Redesigning a minibinder against a Slackia CarD-like protein

The target was a CarD-like/TRCF RNAP-interacting domain-containing protein from Slackia.

Target sequence: MFKCGDKVIYKSFGVCTIEQTDYVLESMNSKGGDVPPRLYFVLKSESARGGQAFVPADKAEELIRPVIDRADAINLAQQLSEIEPEMYVDKNMHTTDQHFREELAQHDCITSMRVARTMEHRIAEQEATGHKPSALYIRLLDAARKQVQEEYAAALGLSIEEADEYLKKATSQA

Starting minibinder sequence: MSEEERQDLKFEIMLFFQEAFNELMMEDEDLGLSDEEAQAAYEAFQALMFEFLERLEERFREEEE

Co-folded model of the target and the binder:
């Protein structure tokens, strides 16, 4: 059950705090009806630039999910060190882009970390053979890292920089 | 179009625009906006989006008459 103060994930808004759960948007109400007004969550993005979003309260469970709690974040970090790069290969860069963007649209930490590991591996292969890293791979890597870092920062009460360091330690393999 | 269908359409339009605008604002390229400028842009966008939805509702009511 979502309540005010909860931290949730909402699509490109990333980590948000629920500021209200019973907000009435007059612009969305049917004029002149006896129909009770639809209630909205007011979500405030935690990013410094600070977007606000409205999500119907009766659709919340399909549109938002809670940030993982601290215990689950710690357990998941132990699994992230074992994630292998994805074997998916396609020579068409547009198809490749679509594939990984669809995975990132799931907004799932394990999936996002696998995308990050995949991009790191492919970039390393390009550099090892004397090629410049693909701009596409760099963008996908940055997007994947951002999703994981933001959620871990919220879950562990860390800054983005501290979450980055935590995740580097957890995923480091000798 | 039934009243339920009109409200569903308004709801879908709101969610679509809200997400699309935020994706633009959250693109990792620097748009050169300060935090205050970004906040003003979100506020202006939300005002225009709700005005559009209100005008759409007016058009639906006119068609019913």
């Amino acid at each position: 059950m979502f309540k005010c103060g909860d931290k949730v994930i909402y699509k490109s808004f990333g980590v948000c705090t629920i500021e209200q759960t019973d907000y009435v948007l007059e612009s969305m109400n049917s004029k002149g009806g006896d129909v009770p007004p639809r209630l909205y969550f007011v979500l405030k993005s935690e990013s410094a630039r600070g977007g606000q979003a409205f999500v119907p309260a009766d659709k919340a469970e399909e549109l938002i999910r809670p940030v993982i709690d601290r215990a689950d974040a710690i357990n998941l970090a132990q699994q992230l060190s074992e994630i292998e790069p994805e074997m998916y290969v396609d020579k068409n860069m547009h198809t490749t882009d679509q594939h990984f963007r669809e995975e990132l649209a799931q907004h799932d930490c394990i999936t996002s970390m696998r995308v990050a590991r995949t991009m790191e591996h492919r970039i390393a292969e390009q550099e090892a053979t004397g090629h410049k890293p693909s701009a596409l791979y760099i963008r996908l890597l940055d997007a994947a890292r951002k999703q994981v870092q933001e959620e871990y920062a919220a879950a562990l009460g860390l800054s983005i920089e501290e979450a980055d360091e935590y995740l580097k330690k957890a995923t480091s393999q000798a | 179009m039934s009243e339920e269908e009109r409200q569903d359409l308004k709801f879908e339009i709101m969610l679509f625009f809200q997400e699309a605008f935020n994706e633009l604002m959250m693109e990792d390229e620097d748009l050169g906006l300060s935090d205050e400028e970004a906040q003003a842009a979100y506020e202006a966008f939300q005002a225009l989006m709700f005005e559009f939805l209100e005008r759409l509702e007016e058009r639906f009511r006119e068609e019913e008459e």

All structures and effects on binding described here came from a structure prediction model, so they are presumably sensible estimates, but none was measured.

The first mutant changed the binder's glutamate 19 to leucine and was a better predicted binder. On helix 1, the glutamate had hydrogen bonded to the target's Ser12. Leucine gave that up, stayed against target Lys11 and reached Phe13, suggesting that a nonpolar side chain suited this spot beside an aromatic ring. The mutant became the reference, the best design so far and the base for further substitutions.

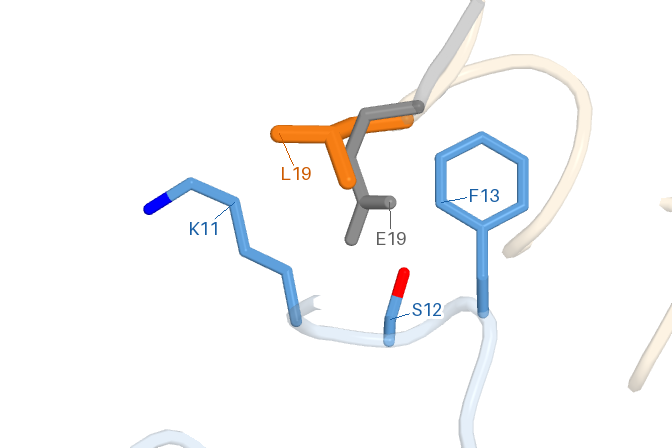
Glutamate 19 to leucine, with the old side chain in gray, the new one in orange and target Lys11, Ser12 and Phe13 in blue. Dashes in these pictures mark polar contacts in a single prediction; the text counts only contacts that most of the models share.

Changing asparagine 22 to tyrosine, one helical turn along, was expected to enhance affinity. Asparagine had touched target Phe13 and bonded to the backbone of Ser12. Tyrosine lay against both and extended hydrogen bonds to target Ser45 and Ser47, so its broad ring and polar tip probably made fuller use of this patch. Tyr22 was carried forward.

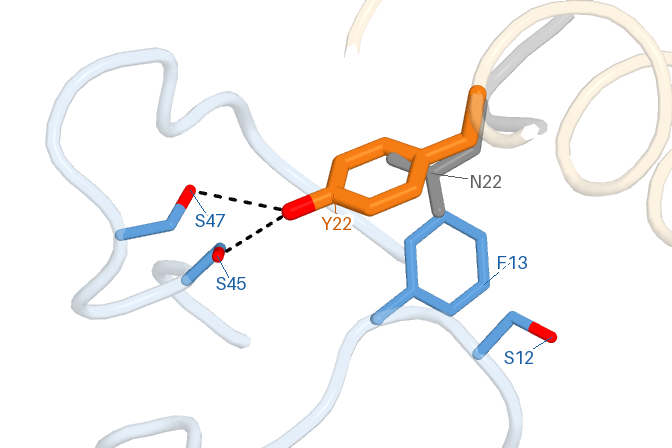
Asparagine 22 to tyrosine, with target Ser12, Phe13, Ser45 and Ser47.

Pairing glutamine 7 to tyrosine with methionine 25 to glutamine gave a poorer predicted binder. Tyr7 traded a hydrogen bond to the backbone of target Met28 for one to Tyr40, while position 25 lost its backbone bond to target Arg49. The binder's Asp8 also lost its salt bridges to target Arg38 and Lys59. Either helix 1 substitution could have been responsible, and neither was kept.

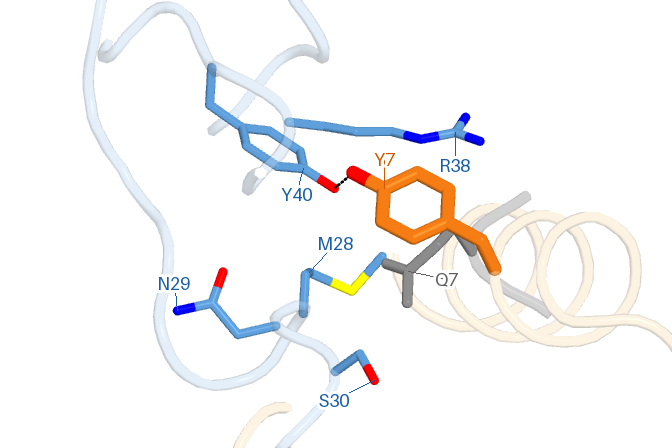
Glutamine 7 to tyrosine, with target Met28, Arg38 and Tyr40.

The substitution of methionine 25 to valine produced a better predicted binder and a new reference. The contacts did not explain why: valine only grazed target Arg49, to which methionine's backbone had been hydrogen bonded.

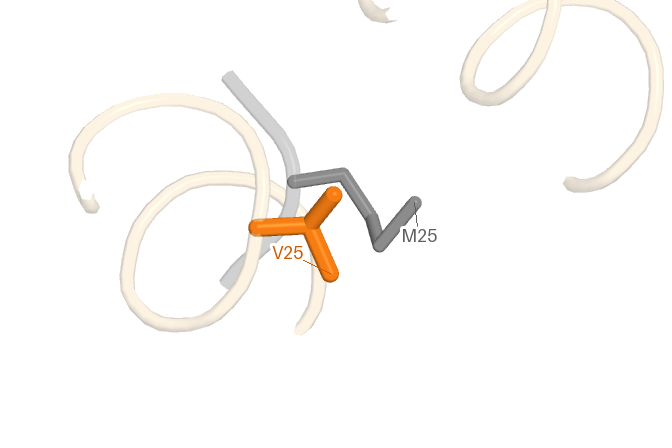
Methionine 25 to valine, with no target residue near enough to show.

Taking tyrosine 22 to aspartate was expected to reduce affinity. Aspartate still met target Phe13 but no longer Ser12, which also lost touch with the binder's Leu19 and Glu23. A short, charged group apparently could not stand in for the ring, and tyrosine stayed.

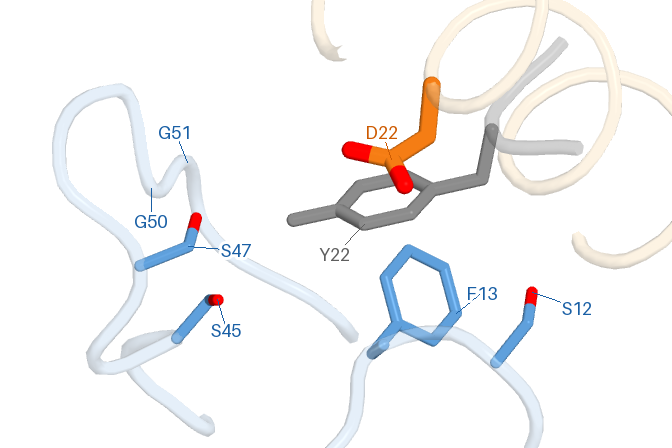
Tyrosine 22 to aspartate, with target Ser12, Phe13, Ser45 and Ser47.

A mutant combining lysine 10 to leucine with glutamate 54 to lysine was a better predicted binder. Leu10 lost lysine's hydrogen bond to the backbone of target Ser27 but remained against Met28, a natural partner for a hydrophobic side chain. On helix 2, Lys54 settled against Ser27, which glutamate had only brushed. Both joined the reference, their separate contributions unknown.

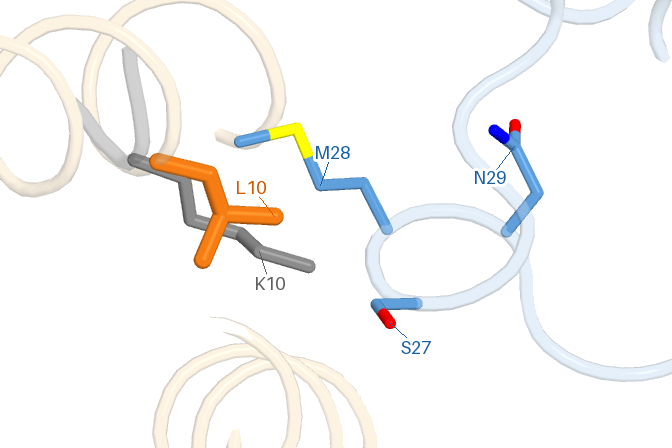
Lysine 10 to leucine, with target Ser27, Met28 and Asn29.

Changing glutamate 57 to asparagine left predicted binding about the same. This helix 2 position exchanged hydrogen bonds to target Ser30 for bonds to the backbone of Ser27 and Asn29, seemingly an even trade. The reference was unchanged.

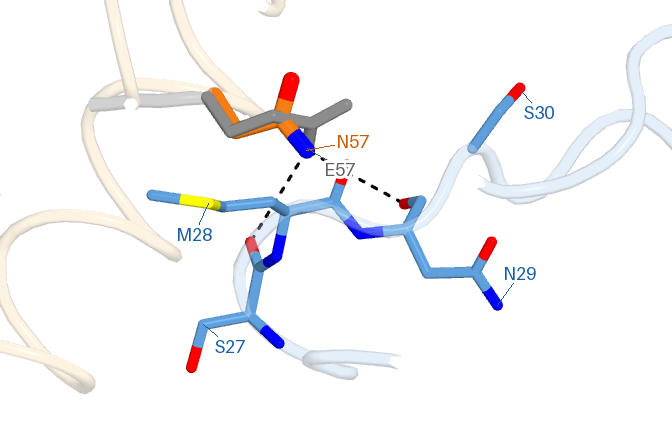
Glutamate 57 to asparagine, with target Ser27, Met28, Asn29 and Ser30.

Together, glutamine 46 to proline and glutamate 57 to asparagine were expected to reduce affinity greatly. Since Asn57 alone had made little difference, proline was the likely cause. It removed Gln46's hydrogen bond to the backbone of target Gln52 and, lacking the amide hydrogen that a helix relies on, may have distorted helix 2. The pair was dropped.

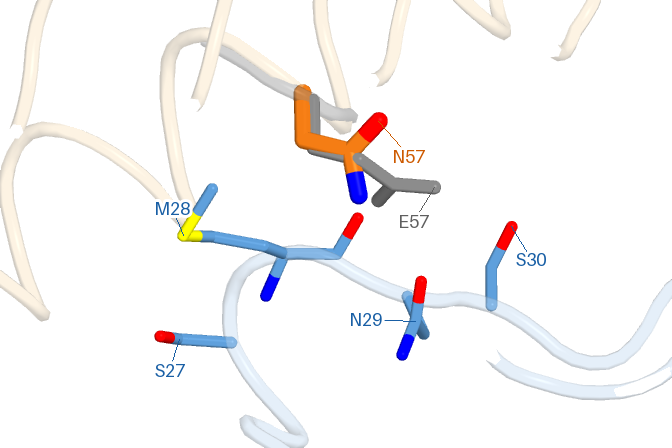
Glutamate 57 to asparagine in the double mutant, with target Ser27, Met28, Asn29 and Ser30.

Methionine 14 to valine, made alongside methionine 26 to glutamate, yielded a far poorer predicted binder. From helix 1, Met14 had nestled among target Leu25, Met28, Tyr40 and Phe54, whereas the shorter valine scarcely reached Phe54. Glu26 formed a salt bridge with target Arg49 in place of methionine's packing and backbone bond. Emptying the hydrophobic patch was a plausible cause, though it was not tested alone, and both methionines stayed.

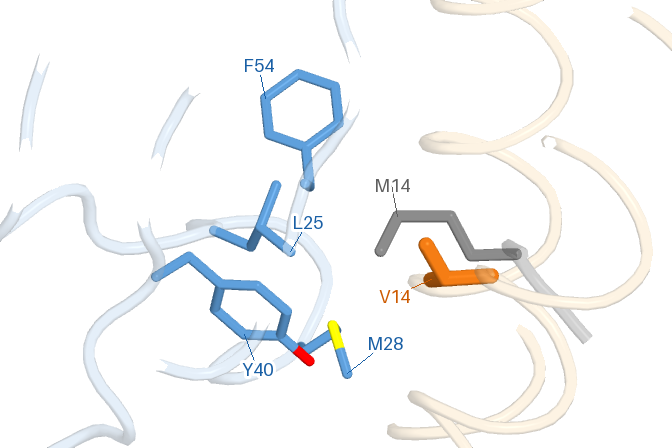
Methionine 14 to valine, with target Leu25, Met28, Tyr40 and Phe54.

The mutant carrying tyrosine 22 to serine and arginine 61 to serine was a much poorer predicted binder. Ser22 still touched target Phe13 but bonded to Ser12 instead of Ser45. Near the end of helix 2, Ser61 lost arginine's hydrogen bond to target Ser30. Either serine may have been too short for its site, and neither was adopted.

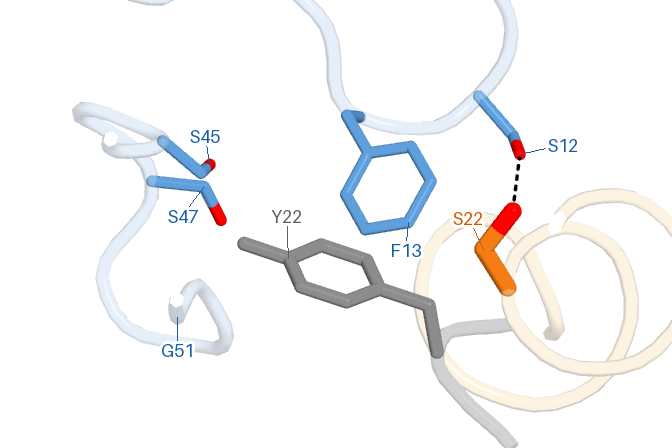
Tyrosine 22 to serine, with target Ser12, Phe13 and Ser45.

Trimming leucine 48 to alanine was expected to leave affinity essentially unchanged. Neither side chain made lasting contact with the target from this helix 2 position, and the reference kept its leucine.

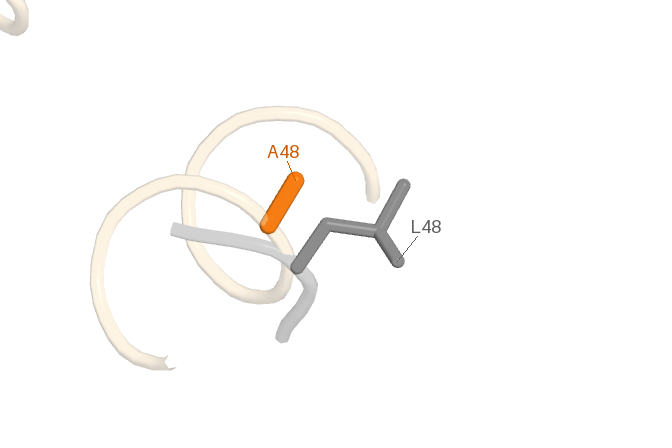
Leucine 48 to alanine, with no target residue near enough to show.

Combining glutamate 29 to tyrosine with leucine 53 to threonine made a poorer predicted binder. Tyr29, in the binder's loop, found no stable partner. Thr53 gained a hydrogen bond to target Ser27, but the binder's Met14 and Gln18 lost contact with target Tyr40 and Phe13, respectively. Threonine's weak preference for helices may also have mattered. Both substitutions were discarded.

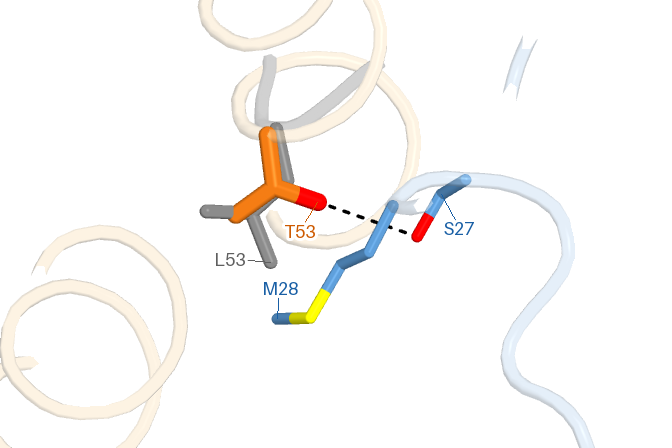
Leucine 53 to threonine, with target Ser27 and Met28.

The next mutant introduced tyrosine 22 to arginine, phenylalanine 50 to tyrosine, lysine 54 to arginine and arginine 61 to alanine, and was expected to have reduced affinity. Arg22 bonded to the target backbone at Ser12 and Gly50 rather than to Ser45. Tyr50 held on to target Phe54 but lost Leu25 and Ser27, perhaps because its hydroxyl fitted poorly in a largely nonpolar site. Arg54 still met target Ser27, while Ala61 hardly reached Ser30. No single change could be blamed, and the reference stood.

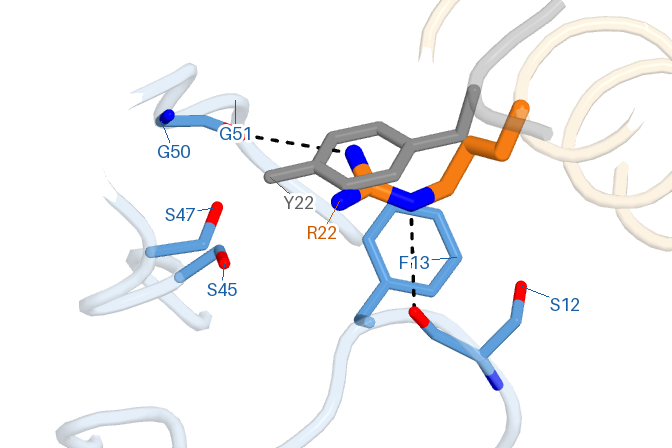
Tyrosine 22 to arginine, with target Ser12, Phe13, Ser45 and Gly50.

With glutamine 18 to methionine and glutamate 27 to histidine, predicted binding was about level with the reference. Met18 lost glutamine's bond to the backbone of target Gln52 and most of its contact with Phe13, while His27 gained a bond to the backbone of target Ser12. These helix 1 changes may have offset each other, and they were not retained.

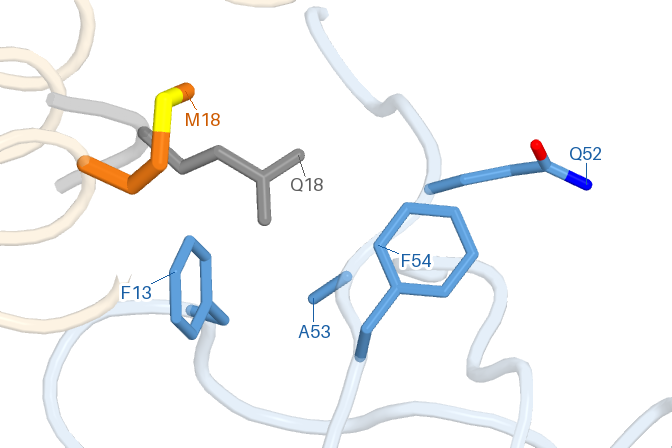
Glutamine 18 to methionine, with target Phe13, Gln52, Ala53 and Phe54.

Leucine 19 to alanine, leucine 33 to tyrosine, alanine 38 to serine and lysine 54 to threonine together gave a poorer predicted binder. Binder positions 33 and 38 kept their contacts with target Arg49, and Thr54 hydrogen bonded to target Ser27. Ala19, however, gave up nearly all of leucine's packing against target Lys11, Ser12 and Phe13, a possible reason for the decline. The set was left behind.

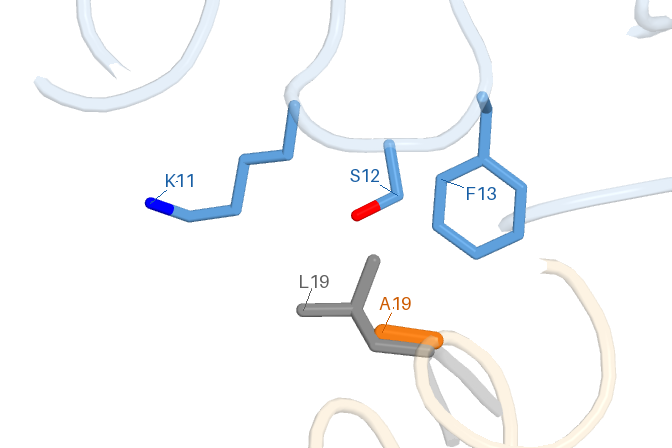
Leucine 19 to alanine, with target Lys11, Ser12 and Phe13.

A combination of leucine 15 to glutamate, leucine 53 to methionine, glutamate 57 to asparagine and glutamate 58 to lysine was expected to enhance affinity. Where Leu15 had simply rested against target Lys11, glutamate formed a salt bridge with it and a hydrogen bond to target Tyr10. On helix 2, Met53 reached target Met28 more fully than leucine had, Asn57 bonded to the backbone of target Ser27 instead of Ser30, and Lys58 had no consistent partner. Charge pairing and closer packing may both have helped, and all the substitutions entered the reference.

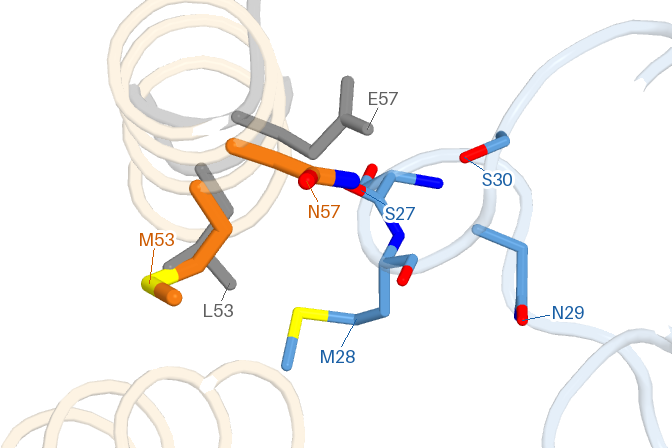
Glutamate 57 to asparagine and leucine 53 to methionine, with target Ser27, Met28, Asn29 and Ser30.

Changing phenylalanine 11 to leucine, glutamine 18 to tryptophan, leucine 19 to lysine and leucine 33 to glutamine produced a far poorer predicted binder. Phe11 had spanned target Tyr40, Val55, Pro56 and Leu63, while leucine met only Pro56 and Lys59. Trp18 lost glutamine's hydrogen bonds to target Tyr10 and the backbone of Phe54. Lys19 lost the packing against target Lys11 and Phe13, possibly through repulsion between the lysines, and Gln33 preserved the backbone bond to target Arg49. The losses along helix 1 probably added up, and the mutant was set aside.

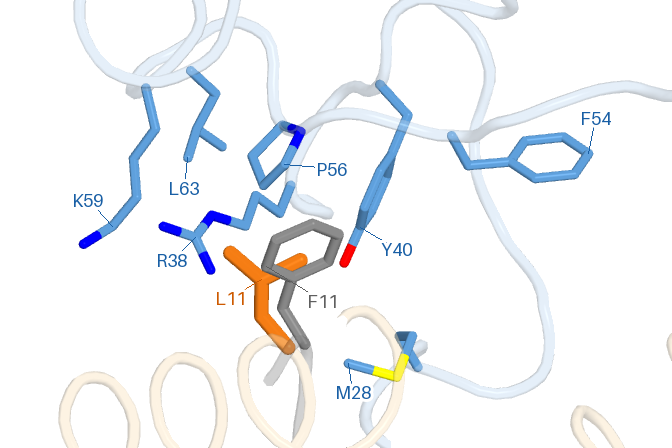
Phenylalanine 11 to leucine, with target Tyr40, Pro56, Lys59 and Leu63.

The best design overall carried Leu10, Glu15, Leu19, Tyr22, Val25, Met53, Lys54, Asn57 and Lys58. It was a far better predicted binder than the start, and its interface was modelled with confidence.

Final sequence: MSEEERQDLLFEIMEFFQLAFYELVMEDEDLGLSDEEAQAAYEAFQALMFEFMKRLNKRFREEEE

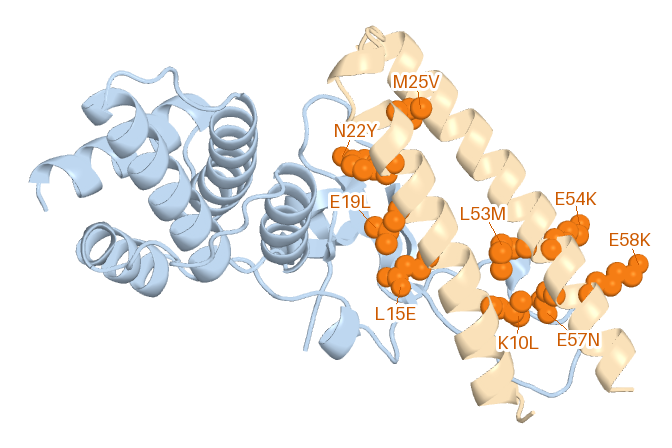
The final complex, with the target in pale blue, the binder in pale orange and side chains that differ from the start as orange spheres.

The predictions favored a binder that covered the target's hydrophobic surface with large nonpolar side chains: Phe11 against target Tyr40, Val55, Pro56 and Leu63, and Leu10, Met14, Phe50 and Met53 over the patch formed by target Leu25, Met28 and Phe54. Support for these came from contacts and combined substitutions. The clearest evidence lay beside target Phe13, where single substitutions favored leucine at binder position 19 and tyrosine at 22. Valine at 25 also helped on its own, for no evident reason.

Around that core, the favored design placed polar groups where they had partners: Glu15 beside target Tyr10 and Lys11, Gln18 and Gln46 at the backbone of the target strand running from Gln52 to Phe54, and Arg61 at target Ser30. The predictions argued against replacing Tyr22 with a small or charged residue and against proline at position 46. More tentatively, they disfavored shrinking binder positions 11, 14, 19 or 61, or putting a positive charge at position 19, next to the target's Lys11.